Target, a DUF2931 family protein from Flavobacteriales (possibly one domain of it): MKPRIPFRIGYQYDNWEFSLITLPDRIPENDLYISYLWVGSEVKKFLGFIPHRTELIFYWDRLEAVILEFDNKSEYYYNRMNKALSERFPEFTSETLPDSTVIFKFTSEKVTYWNIYYVPSREIKLMYFANRFVYVNRIFE
Starting antibody Fv, heavy chain (HC) and light chain (LC): VH: EVQLQQSGPELEKPGASVKISCMASGYTFTWAFMNWVKQSNGKSLEWIGNILTVNGFTRYNQKFKDKATLTVDKSSSTAYMQLKSLTSEDSAVYYCARVEIDDEHEDYLLYWGQGTSVTVSS VL: DIVMTQSPATLSVTPGDRVSLSCRASQSIDRNLHWYQQKSHESPRLLIKYASQSGIPSRFSGSGSGSDFTLSINSVEPEDVGVYYCQNLSAFLSTFGSGTKLEIK

Folding the sequences together gives this model.
């Protein structure tokens, strides 16, 4: 049985509308982007991993980006996630930023996945977004 | 069964370099941290650093950042540690060790190599 | 930057004794503390993980959290001779204590 990716990029808001709470704007350049917090009772696992916080970003009614957050995780937990991603998306790059932040980037035909580990805080941010999404800097930091 | 086989003993002169190997078998080599540990006088253990085997990313104990260089060769499932500018203080037993990834509590050294003795004589 | 302090440095005991080995971290490490046993001419071996999770054999047990940790042996056997190390392994860094040598009189 293949582990699943929840919240498919390109799907409509109506799929989740009763389980979303509006968040402050992330993208002041375009007010058609709206951010929501997932508050549904159903556990949405990403490749078997359970985030503590899930944010959905829509353009009009269409899902454009997802932000999954995982608190207090070891780098070994982070590498389990990266291994799972690499089995699904074997083409990837990795880098370490000057502040010791680690990033693994996986790309499919339509969706890009950034798995980010913040070393001092032991936090993981897994972002995935439509390849055409141009506001990655607004969700990265 | 996980096995870490290290290269044999080294006898060197001050100022030389040495490269120790650690060949892994019985598990997938990539997506693991290979750790290196120094043991002096059969007593104190000092963590030197680790390397992520998929991409060669390294972390070093600050004490060893100018002494040791960690590398991997994925095609042979082998990790390496090079020690440069040897002095008598580098005489020790050196271990490679792998941390278990699939354990919920994954922050410990689980599988150890047999050790490689390095002797620096003047 | 974490310093692990073990005490005593050497412990001489009689078989059957109950003993306790101390390990102190210079700052809180939660339960990220592991105990290793090293017998003469052998590699270290994991004994206790995460401060208190099951030792093998069962006469070994661990306790503590934060900065003060204890390894207990409820009845020492001659085969327990060796050096015992605590280790903090968190994030990307690892630090070992100086070790406690256990001897039989």
């Amino acid at each position: 049985m293949k582990p699943r990716i929840p919240f498919r990029i390109g799907y409509q808001y109506d799929n989740w509308e009763f389980s979303l709470i509006t968040l402050p704007d992330r993208i002041p350049e375009n007010d058609l982007y709206i951010s929501y917090l997932w508050v549904g009772s159903e556990v949405k696992k990403f490749l078997g991993f359970i985030p503590h916080r899930t944010e959905l970003i829509f353009y009009w009614d269409r899902l454009e980006a997802v932000i999954l957050e995982f608190d207090n995780k070891s780098e070994y937990y982070y590498n389990r996630m990266n291994k799972a991603l690499s089995e699904r998306f074997p083409e990837f790059t990795s880098e370490t930023l000057p502040d010791s932040t680690v990033i693994f980037k996986f790309t499919s035909e339509k969706v890009t996945y950034w798995n980010i580990y913040y070393v001092p805080s032991r936090e993981i941010k897994l972002m995935y977004f439509a390849n055409r999404f141009v506001y990655v800097n607004r969700i990265f930091e | 069964e996980v096995q870490l086989q290290q290269s044999g003993p080294e006898l060197e002169k001050p100022g030389a370099s040495v490269k120790i190997s650690c060949m892994a078998s019985g598990y997938t080599f990539t997506w693991a941290f290979m750790n290196w540990v120094k043991q002096s006088n059969g007593k104190s253990l000092e963590w030197i650093g680790n390397i992520l085997t998929v991409n060669g990313f390294t972390r070093y104990n600050q004490k060893f950042k100018d002494k040791a260089t960690l590398t991997v060769d994925k095609s042979s499932s082998t990790a390496y540690m090079q020690l440069k500018s040897l002095t008598s203080e580098d005489s020790a037993v050196y271990y490679c060790a792998r941390v278990e990834i699939d354990d919920e509590h994954e922050d410990y050294l689980l599988y150890w190599g047999q050790g490689t003795s390095v002797t620096v004589s003047s | 930057d974490i310093v692990m302090t073990q005490s005593p440095a050497t412990l001489s005991v009689t078989p059957g004794d109950r003993v306790s080995l101390s390990c102190r971290a210079s700052q809180s490490i939660d339960r990220n503390l592991h105990w290793y046993q090293q017998k003469s001419h052998e590699s270290p071996r994991l004994l206790i993980k995460y401060a208190s999770q099951s030792g093998i054999p069962s006469r070994f047990s661990g306790s503590g959290s934060g900065s003060d940790f204890t390894l207990s042996i409820n009845s020492v056997e001659p085969e327990d001779v060796g050096v015992y190390y605590c280790q903090n392994l968190s994030a990307f860094l690892s630090t070992f204590g100086s070790g406690t040598k256990l001897e039989i009189k």

Every structure and every outcome below was computed, not measured, so whether any of these designs really binds is unknown. Numbering is sequential along each chain. Binder residues carry HC or LC; residues without a chain label belong to the target.

The site combined a helical face (Glu75, Tyr76, Tyr78, Asn79, Arg80, Asn82, Lys83, Ser86) with neighboring strands (Phe92, Ser94, Glu95, Thr96, Val102, Phe104, Tyr117). It offered aromatic surface, polar groups and charges of both signs. In the starting model, HC Trp31 lay across the helix and reached Phe92 and Phe104. HC Phe33, HC Val99 and HC Asp107 met Tyr76, while HC Phe57 covered Ser94, Glu95 and Val102. HC Asn55 hydrogen-bonded to Ser94. This design was the first parent.

### Mutant 1: HC 33, HC 50, LC 92

The mutations were HC phenylalanine 33 to glycine (CDR-H1), HC asparagine 50 to leucine (CDR-H2) and LC phenylalanine 92 to arginine (CDR-L3). In the parent, HC Phe33 packed against target Glu75 and Tyr76, HC Asn50 only grazed Tyr76, and LC Phe92 rested on Val119.

Predicted binding was greatly reduced, and the parent was kept. The model gave no trustworthy placement for the mutant, so no new contacts could be read. Loss of two aromatic side chains may have contributed, but the three mutations cannot be separated.

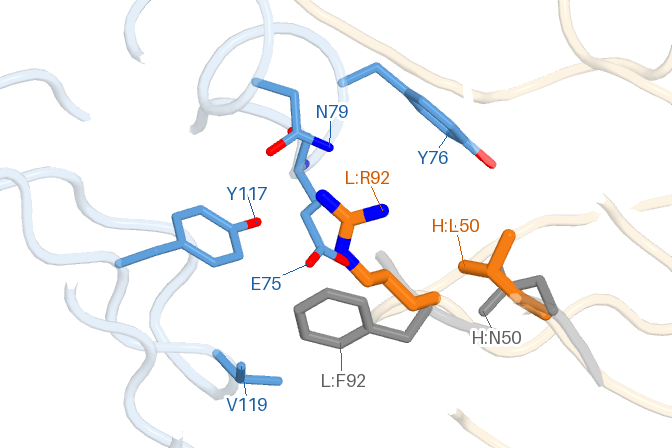
Close-up of LC phenylalanine 92 to arginine and HC asparagine 50 to leucine, laid onto the parent's pose, with the old side chains gray, the new ones orange and target residues including Glu75, Tyr76 and Val119 blue. These views use one predicted model apiece and draw its polar contacts as dashes; the discussion ignores those that don't recur across predictions.

### Mutant 2: HC 54, HC 107, HC 108

This mutant carried HC valine 54 to isoleucine (CDR-H2), HC aspartate 107 to asparagine and HC tyrosine 108 to tryptophan (both CDR-H3). HC Val54 had packed on target Phe104 and HC Asp107 on Tyr76; HC Tyr108 had made no lasting target contact.

The mutant was predicted to bind better and became the new parent. HC Ile54 now packed on Phe92, HC Trp108 covered Tyr76, and HC Asn107 touched nothing consistently. HC Phe33 gained packing on Asn79 as HC Trp31 lost it. The larger aromatic surface of tryptophan may have helped at Tyr76, though the gain belongs to the trio.

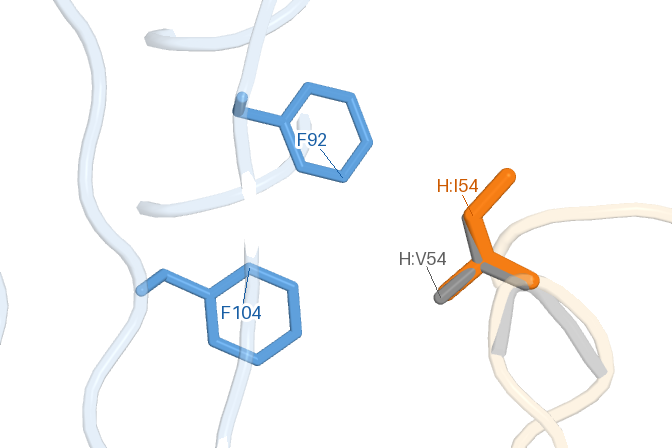
Close-up of HC valine 54 to isoleucine with target residues Phe92 and Phe104.

### Mutant 3: HC 59, HC 99

Next came HC arginine 59 to lysine (CDR-H2) and HC valine 99 to isoleucine (CDR-H3). HC Arg59 had packed on target Glu75 and formed a salt bridge with it, and HC Val99 had packed on Tyr76.

Predicted binding was unchanged, so the parent stayed in place. HC Lys59 kept the salt bridge but not the packing, HC Ile99 still lay on Tyr76, and HC Phe57 lost its contact with Val102. Both mutations were conservative, one preserving positive charge and the other a branched hydrophobic side chain, which probably explains the small effect.

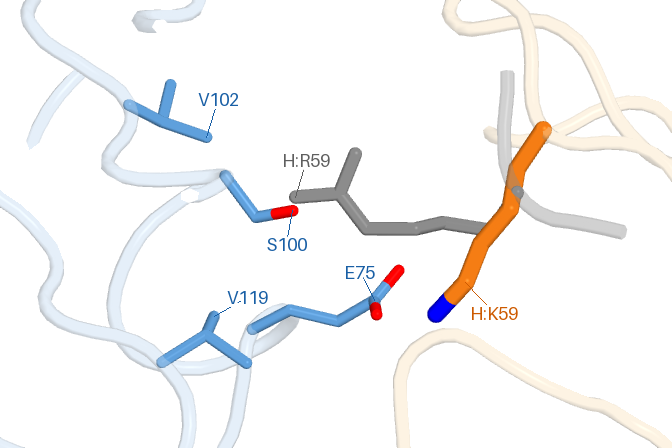
Close-up of HC arginine 59 to lysine with target residues Glu75, Ser100, Val102 and Val119.

### Mutant 4: HC 101, HC 103, HC 107

Three CDR-H3 mutations were combined: HC isoleucine 101 to leucine, HC aspartate 103 to glutamate and HC asparagine 107 to glutamine. Only HC Ile101 had held steady contacts, packing on target Tyr76 and Arg80.

The modelled interface deteriorated, and the parent was retained. HC Leu101 lost its steady contacts, HC Glu103 made only a marginal one with Arg80, and HC Gln107 packed on Tyr76. The lost hydrophobic contact at 101 may have outweighed the new one at 107, but which mutation caused the loss was unresolved.

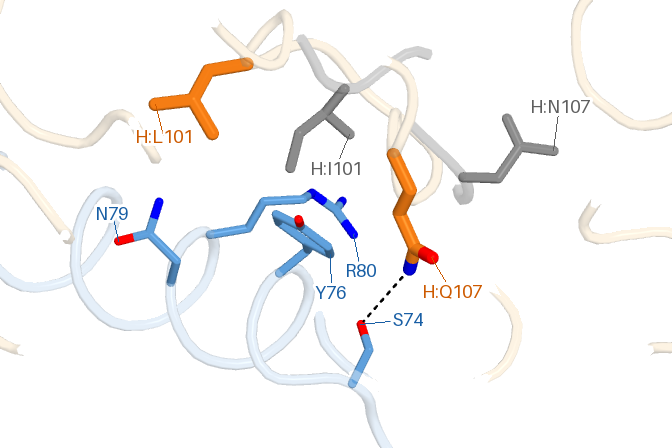
Close-up of HC isoleucine 101 to leucine and HC asparagine 107 to glutamine with target residues Ser74, Tyr76, Asn79 and Arg80.

### Mutant 5: HC 29, HC 101, HC 107

The same changes at 101 and 107, HC isoleucine 101 to leucine and HC asparagine 107 to glutamine, were now joined by HC phenylalanine 29 to serine (CDR-H1), with HC Asp103 left alone. HC Phe29 and HC Asn107 had no stable target contacts; HC Ile101 packed on Tyr76 and Arg80.

This mutant was predicted to bind more tightly and became the parent. The pose shifted. HC Leu101 now packed on Tyr76, Asn79 and Lys83, while HC Ser29 and HC Gln107 made only slight contacts, with Lys83 and Tyr76 respectively. HC Trp31 exchanged a backbone hydrogen bond to Asn79 for one from its side chain, HC Leu52 reached Phe104, and HC Asn55 reached Phe92. HC Phe33 lost Tyr76, and HC Arg59 lost its salt bridge with Glu75. Wider hydrophobic contact by HC Leu101 may have contributed; evidently its value depended on the accompanying changes.

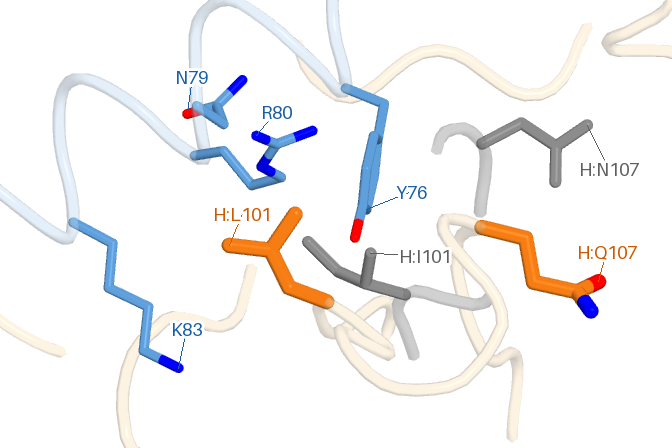
Close-up of HC isoleucine 101 to leucine and HC asparagine 107 to glutamine, with the old binder laid onto the new pose and target residues Tyr76, Asn79, Arg80 and Lys83.

### Mutant 6: HC 103, LC 90

HC aspartate 103 to serine (CDR-H3) was paired with LC serine 90 to aspartate (CDR-L3). HC Asp103 had formed a salt bridge with target Lys83, and LC Ser90 a hydrogen bond with Glu75.

No change in predicted binding followed, and the parent was kept. HC Ser103 just reached Tyr76, LC Asp90 packed on Glu75 despite the like charge, and HC Ile54 gained contact with Phe92. Losing a salt bridge while bringing two acids together would be expected to hurt; the contacts do not explain why it did not.

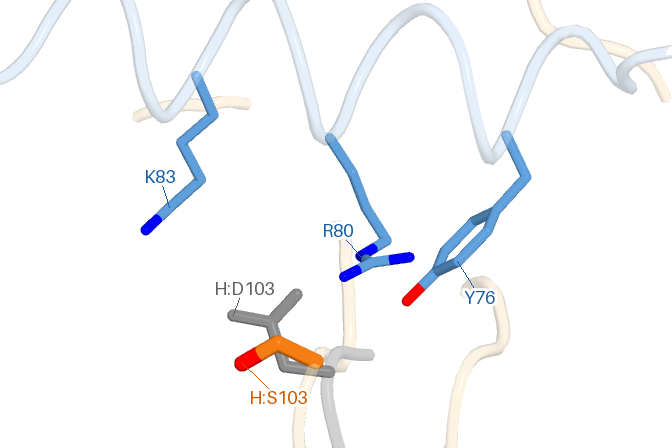
Close-up of HC aspartate 103 to serine with target residues Tyr76, Arg80 and Lys83.

### Mutant 7: HC 57, HC 107, LC 91

The mutations were HC phenylalanine 57 to valine (CDR-H2), HC glutamine 107 to aspartate (CDR-H3) and LC alanine 91 to arginine (CDR-L3). HC Phe57 had packed on target Ser94, Glu95, Val102 and Phe104. HC Gln107 had lightly touched Tyr76, and the backbone of LC Ala91 had hydrogen-bonded to Glu75.

Predicted binding was reduced, leaving the parent unchanged. HC Val57 kept only a faint contact with Thr96, HC Asp107 a faint one with Arg80, and LC Arg91 none that lasted. The pose moved: HC Trp31 hydrogen-bonded to Ser86 instead of Asn79 but packed on Asn79, and HC Phe33 regained Tyr76, while HC Leu52 lost Phe104 and HC Asn55 lost Phe92. Valine's smaller surface probably could not replace phenylalanine across the strands, though the other mutations may share the blame.

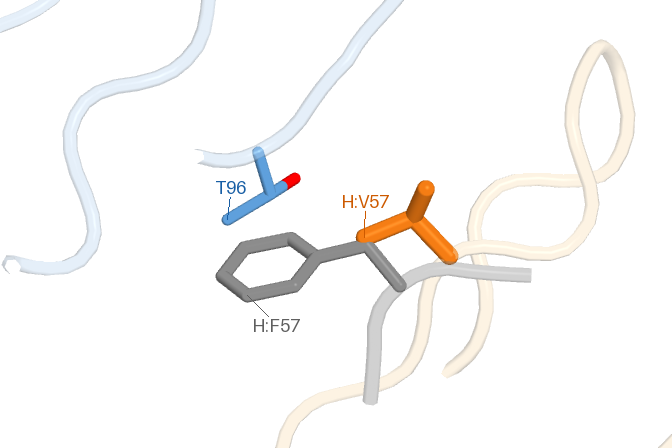
Close-up of HC phenylalanine 57 to valine, with the old binder laid onto the new pose and target residue Thr96.

### Mutant 8: HC 55, HC 107, LC 90

Here HC asparagine 55 became tyrosine (CDR-H2), HC glutamine 107 became leucine (CDR-H3) and LC serine 90 became phenylalanine (CDR-L3). HC Asn55 had packed on target Phe92 and hydrogen-bonded to Ser94, HC Gln107 had brushed Tyr76, and LC Ser90 had hydrogen-bonded to Glu75.

The mutant was predicted to bind much worse, so the parent remained. HC Tyr55 still packed on Phe92 but lost the bond to Ser94; LC Phe90 and HC Leu107 made only weak contacts, with Glu75 and Tyr76. HC Phe57 gained Phe92. Loss of the two polar interactions is a plausible cause, shared among mutations that were not tested singly.

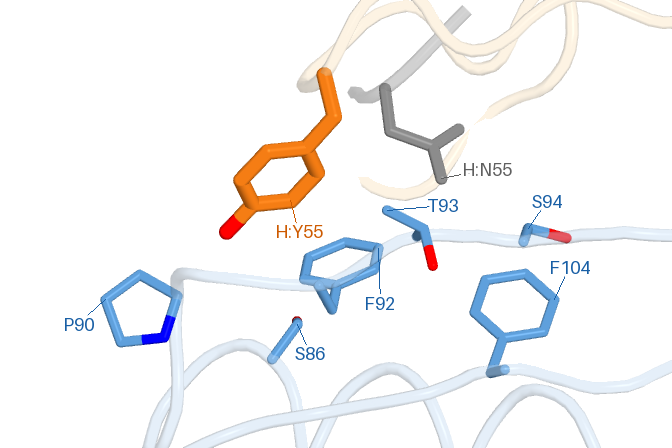
Close-up of HC asparagine 55 to tyrosine with target residues including Phe92, Ser94 and Phe104.

### Mutant 9: HC 33, HC 101, LC 90

This mutant combined HC phenylalanine 33 to arginine (CDR-H1), HC leucine 101 to aspartate (CDR-H3) and LC serine 90 to aspartate (CDR-L3). HC Phe33 had packed on target Asn79, HC Leu101 on Tyr76, Asn79 and Lys83, and LC Ser90 had hydrogen-bonded to Glu75.

Predicted binding fell sharply, and the parent was kept. No reliable pose emerged from which to read contacts. Since LC Asp90 had already appeared in a mutant with unchanged binding, suspicion falls more on the two heavy-chain mutations, which put charge where hydrophobic side chains had packed.

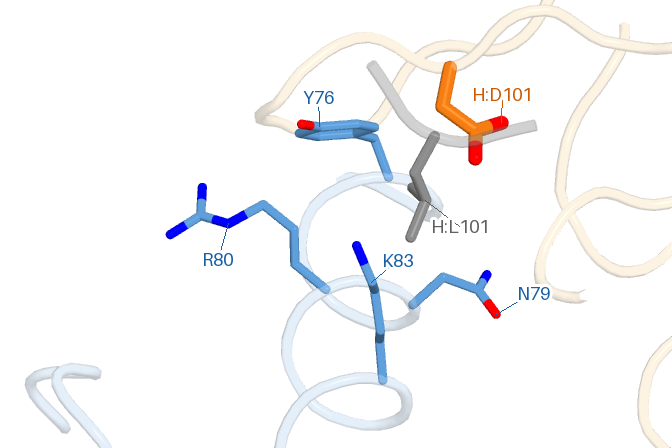
Close-up of HC leucine 101 to aspartate, laid onto the parent's pose, with target residues Tyr76, Asn79, Arg80 and Lys83.

### Mutant 10: HC 31, LC 30, LC 92

The changes were HC tryptophan 31 to leucine (CDR-H1), LC aspartate 30 to tryptophan (CDR-L1) and LC phenylalanine 92 to tyrosine (CDR-L3). HC Trp31 had hydrogen-bonded to target Asn79 and packed on Asn82, Lys83, Ser86, Phe92 and Phe104. LC Asp30 had formed a salt bridge with Arg122, and LC Phe92 had packed on Glu75, Tyr78 and Val102.

The modelled interface deteriorated badly; the parent stood. Again the placement was too uncertain to show new contacts. Leucine is smaller than tryptophan and cannot make its side-chain hydrogen bond, a likely part of the loss, but the trio leaves the shares unknown.

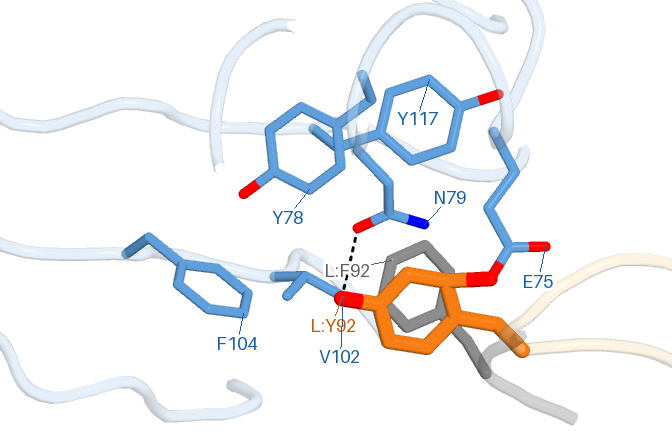
Close-up of LC phenylalanine 92 to tyrosine with target residues including Glu75, Tyr78, Val102 and Tyr117.

### Mutant 11: HC 33, LC 91

HC phenylalanine 33 to tryptophan (CDR-H1) was tested with LC alanine 91 to valine (CDR-L3). HC Phe33 had packed on target Asn79, and the backbone of LC Ala91 had hydrogen-bonded to Glu75.

Predicted binding was improved, and this mutant became the parent. HC Trp33 hydrogen-bonded to Asn79, while LC Val91 kept its backbone bond and added packing on Glu75. Tryptophan's ability to hydrogen-bond, which phenylalanine's side chain lacks, may have helped, as may valine's extra bulk.

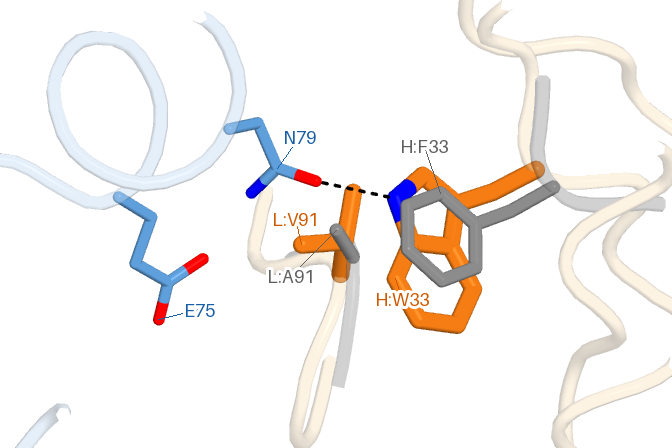
Close-up of LC alanine 91 to valine and HC phenylalanine 33 to tryptophan with target residues Glu75 and Asn79.

### Mutant 12: HC 103, LC 31

HC aspartate 103 to glutamate (CDR-H3) was joined by LC arginine 31 to asparagine (CDR-L1). HC Asp103 had made slight contacts with target Tyr76, Arg80 and Lys83; LC Arg31 had made none that persisted.

Predicted binding held level, and the parent was kept. HC Glu103 formed a salt bridge with Lys83, packed on Arg80 and made a backbone hydrogen bond to Tyr76. LC Asn31 remained without steady contact. The added contacts do not explain the lack of gain.

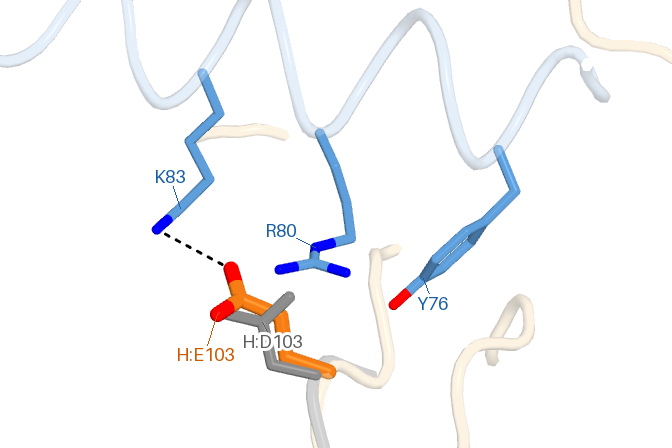
Close-up of HC aspartate 103 to glutamate, from the mutant with the LC 31 change, with target residues Tyr76, Arg80 and Lys83.

### Mutant 13: HC 103, LC 89

HC aspartate 103 to glutamate returned, now with LC leucine 89 to phenylalanine (CDR-L3). HC Asp103 had the same slight contacts as before, and LC Leu89 had no steady target contact.

Once more, predicted binding was unchanged and the parent stayed. HC Glu103 again packed on Arg80 and formed the salt bridge with Lys83, while LC Phe89 stayed clear of steady contact. Opposite charges suited each other here, yet the extra interaction apparently added little.

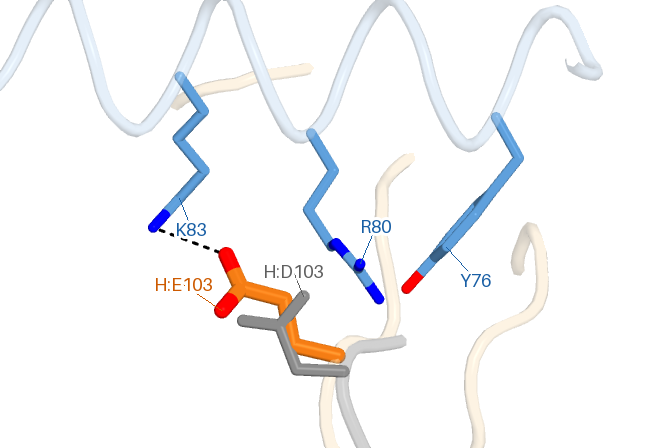
Close-up of HC aspartate 103 to glutamate, from the mutant with the LC 89 change, with target residues Tyr76, Arg80 and Lys83.

### Mutant 14: HC 107, HC 108, LC 89

The mutations were HC glutamine 107 to glutamate, HC tryptophan 108 to tyrosine (both CDR-H3) and LC leucine 89 to phenylalanine (CDR-L3). HC Gln107 had lightly touched target Tyr76, HC Trp108 had packed on Tyr76 and Asn79, and LC Leu89 had lacked steady contact.

The mutant was predicted to bind far more weakly, and the parent was kept. HC Glu107 packed on Tyr76 and its side chain hydrogen-bonded to that residue's backbone, but it also sat near Glu75, another acid. HC Tyr108 and LC Phe89 had no steady contacts. HC Trp31 gained Ser86, and the backbone of HC His105 bonded to Tyr76; HC Arg59 lost a hydrogen bond to Thr96, HC Glu106 lost Tyr76, and LC Val91 lost its packing on Glu75. Loss of tryptophan's contact and the like charges both fit the decline, without being separable.

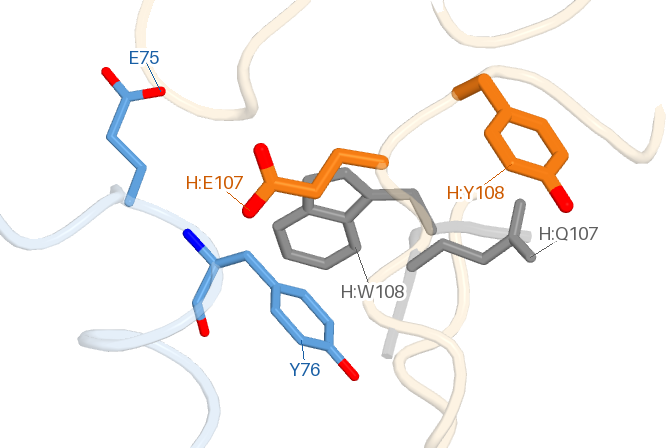
Close-up of HC glutamine 107 to glutamate and HC tryptophan 108 to tyrosine, with the old binder laid onto the new pose and target residues Glu75 and Tyr76.

### The best design and what the site wants

Mutant 11 finished as the overall best, with much stronger predicted binding than the starting design: VH: EVQLQQSGPELEKPGASVKISCMASGYTSTWAWMNWVKQSNGKSLEWIGNILTINGFTRYNQKFKDKATLTVDKSSSTAYMQLKSLTSEDSAVYYCARVELDDEHEQWLLYWGQGTSVTVSS VL: DIVMTQSPATLSVTPGDRVSLSCRASQSIDRNLHWYQQKSHESPRLLIKYASQSGIPSRFSGSGSGSDFTLSINSVEPEDVGVYYCQNLSVFLSTFGSGTKLEIK

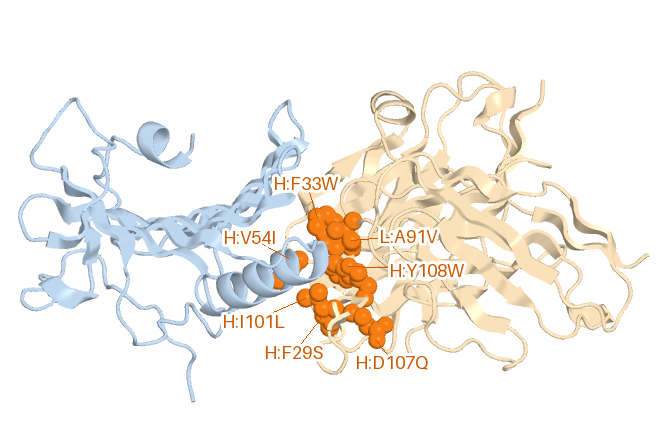
The whole final complex, with the target pale blue, the binder pale orange and the side chains that differ from the start shown as orange spheres.

The predictions favored a heavy chain that laid aromatic and hydrophobic side chains over the helix and strands. HC 31 and HC 33 carried much of the helical contact: tryptophan served at both, while leucine at 31, and glycine or arginine at 33, appeared only in mutants that fell sharply. HC 57 favored a broad aromatic for the strands, and HC 108 favored tryptophan against Tyr76 and Asn79. HC 101 called for a hydrophobic residue; leucine worked in one combination but not another, and aspartate appeared only in a failure.

Polar groups mattered at fewer places. HC Asn55 reached Ser94 and LC Ser90 reached Glu75, and bulky aromatics at both coincided with a large loss. HC 59 accepted either arginine or lysine. On the light chain, position 92 favored phenylalanine over arginine or tyrosine, and position 91 favored small, uncharged side chains, with valine in the best design. HC 103 was tolerant: serine and glutamate both appeared in mutants with unchanged binding, though glutamate was also in one that worsened.

The predictions advise against shrinking the central aromatics or burying charge in their place. Extra acids near Glu75 also deserve caution, though LC Asp90 was tolerated once. Most of these lessons come from combined mutations, so they are leads to test singly rather than settled rules.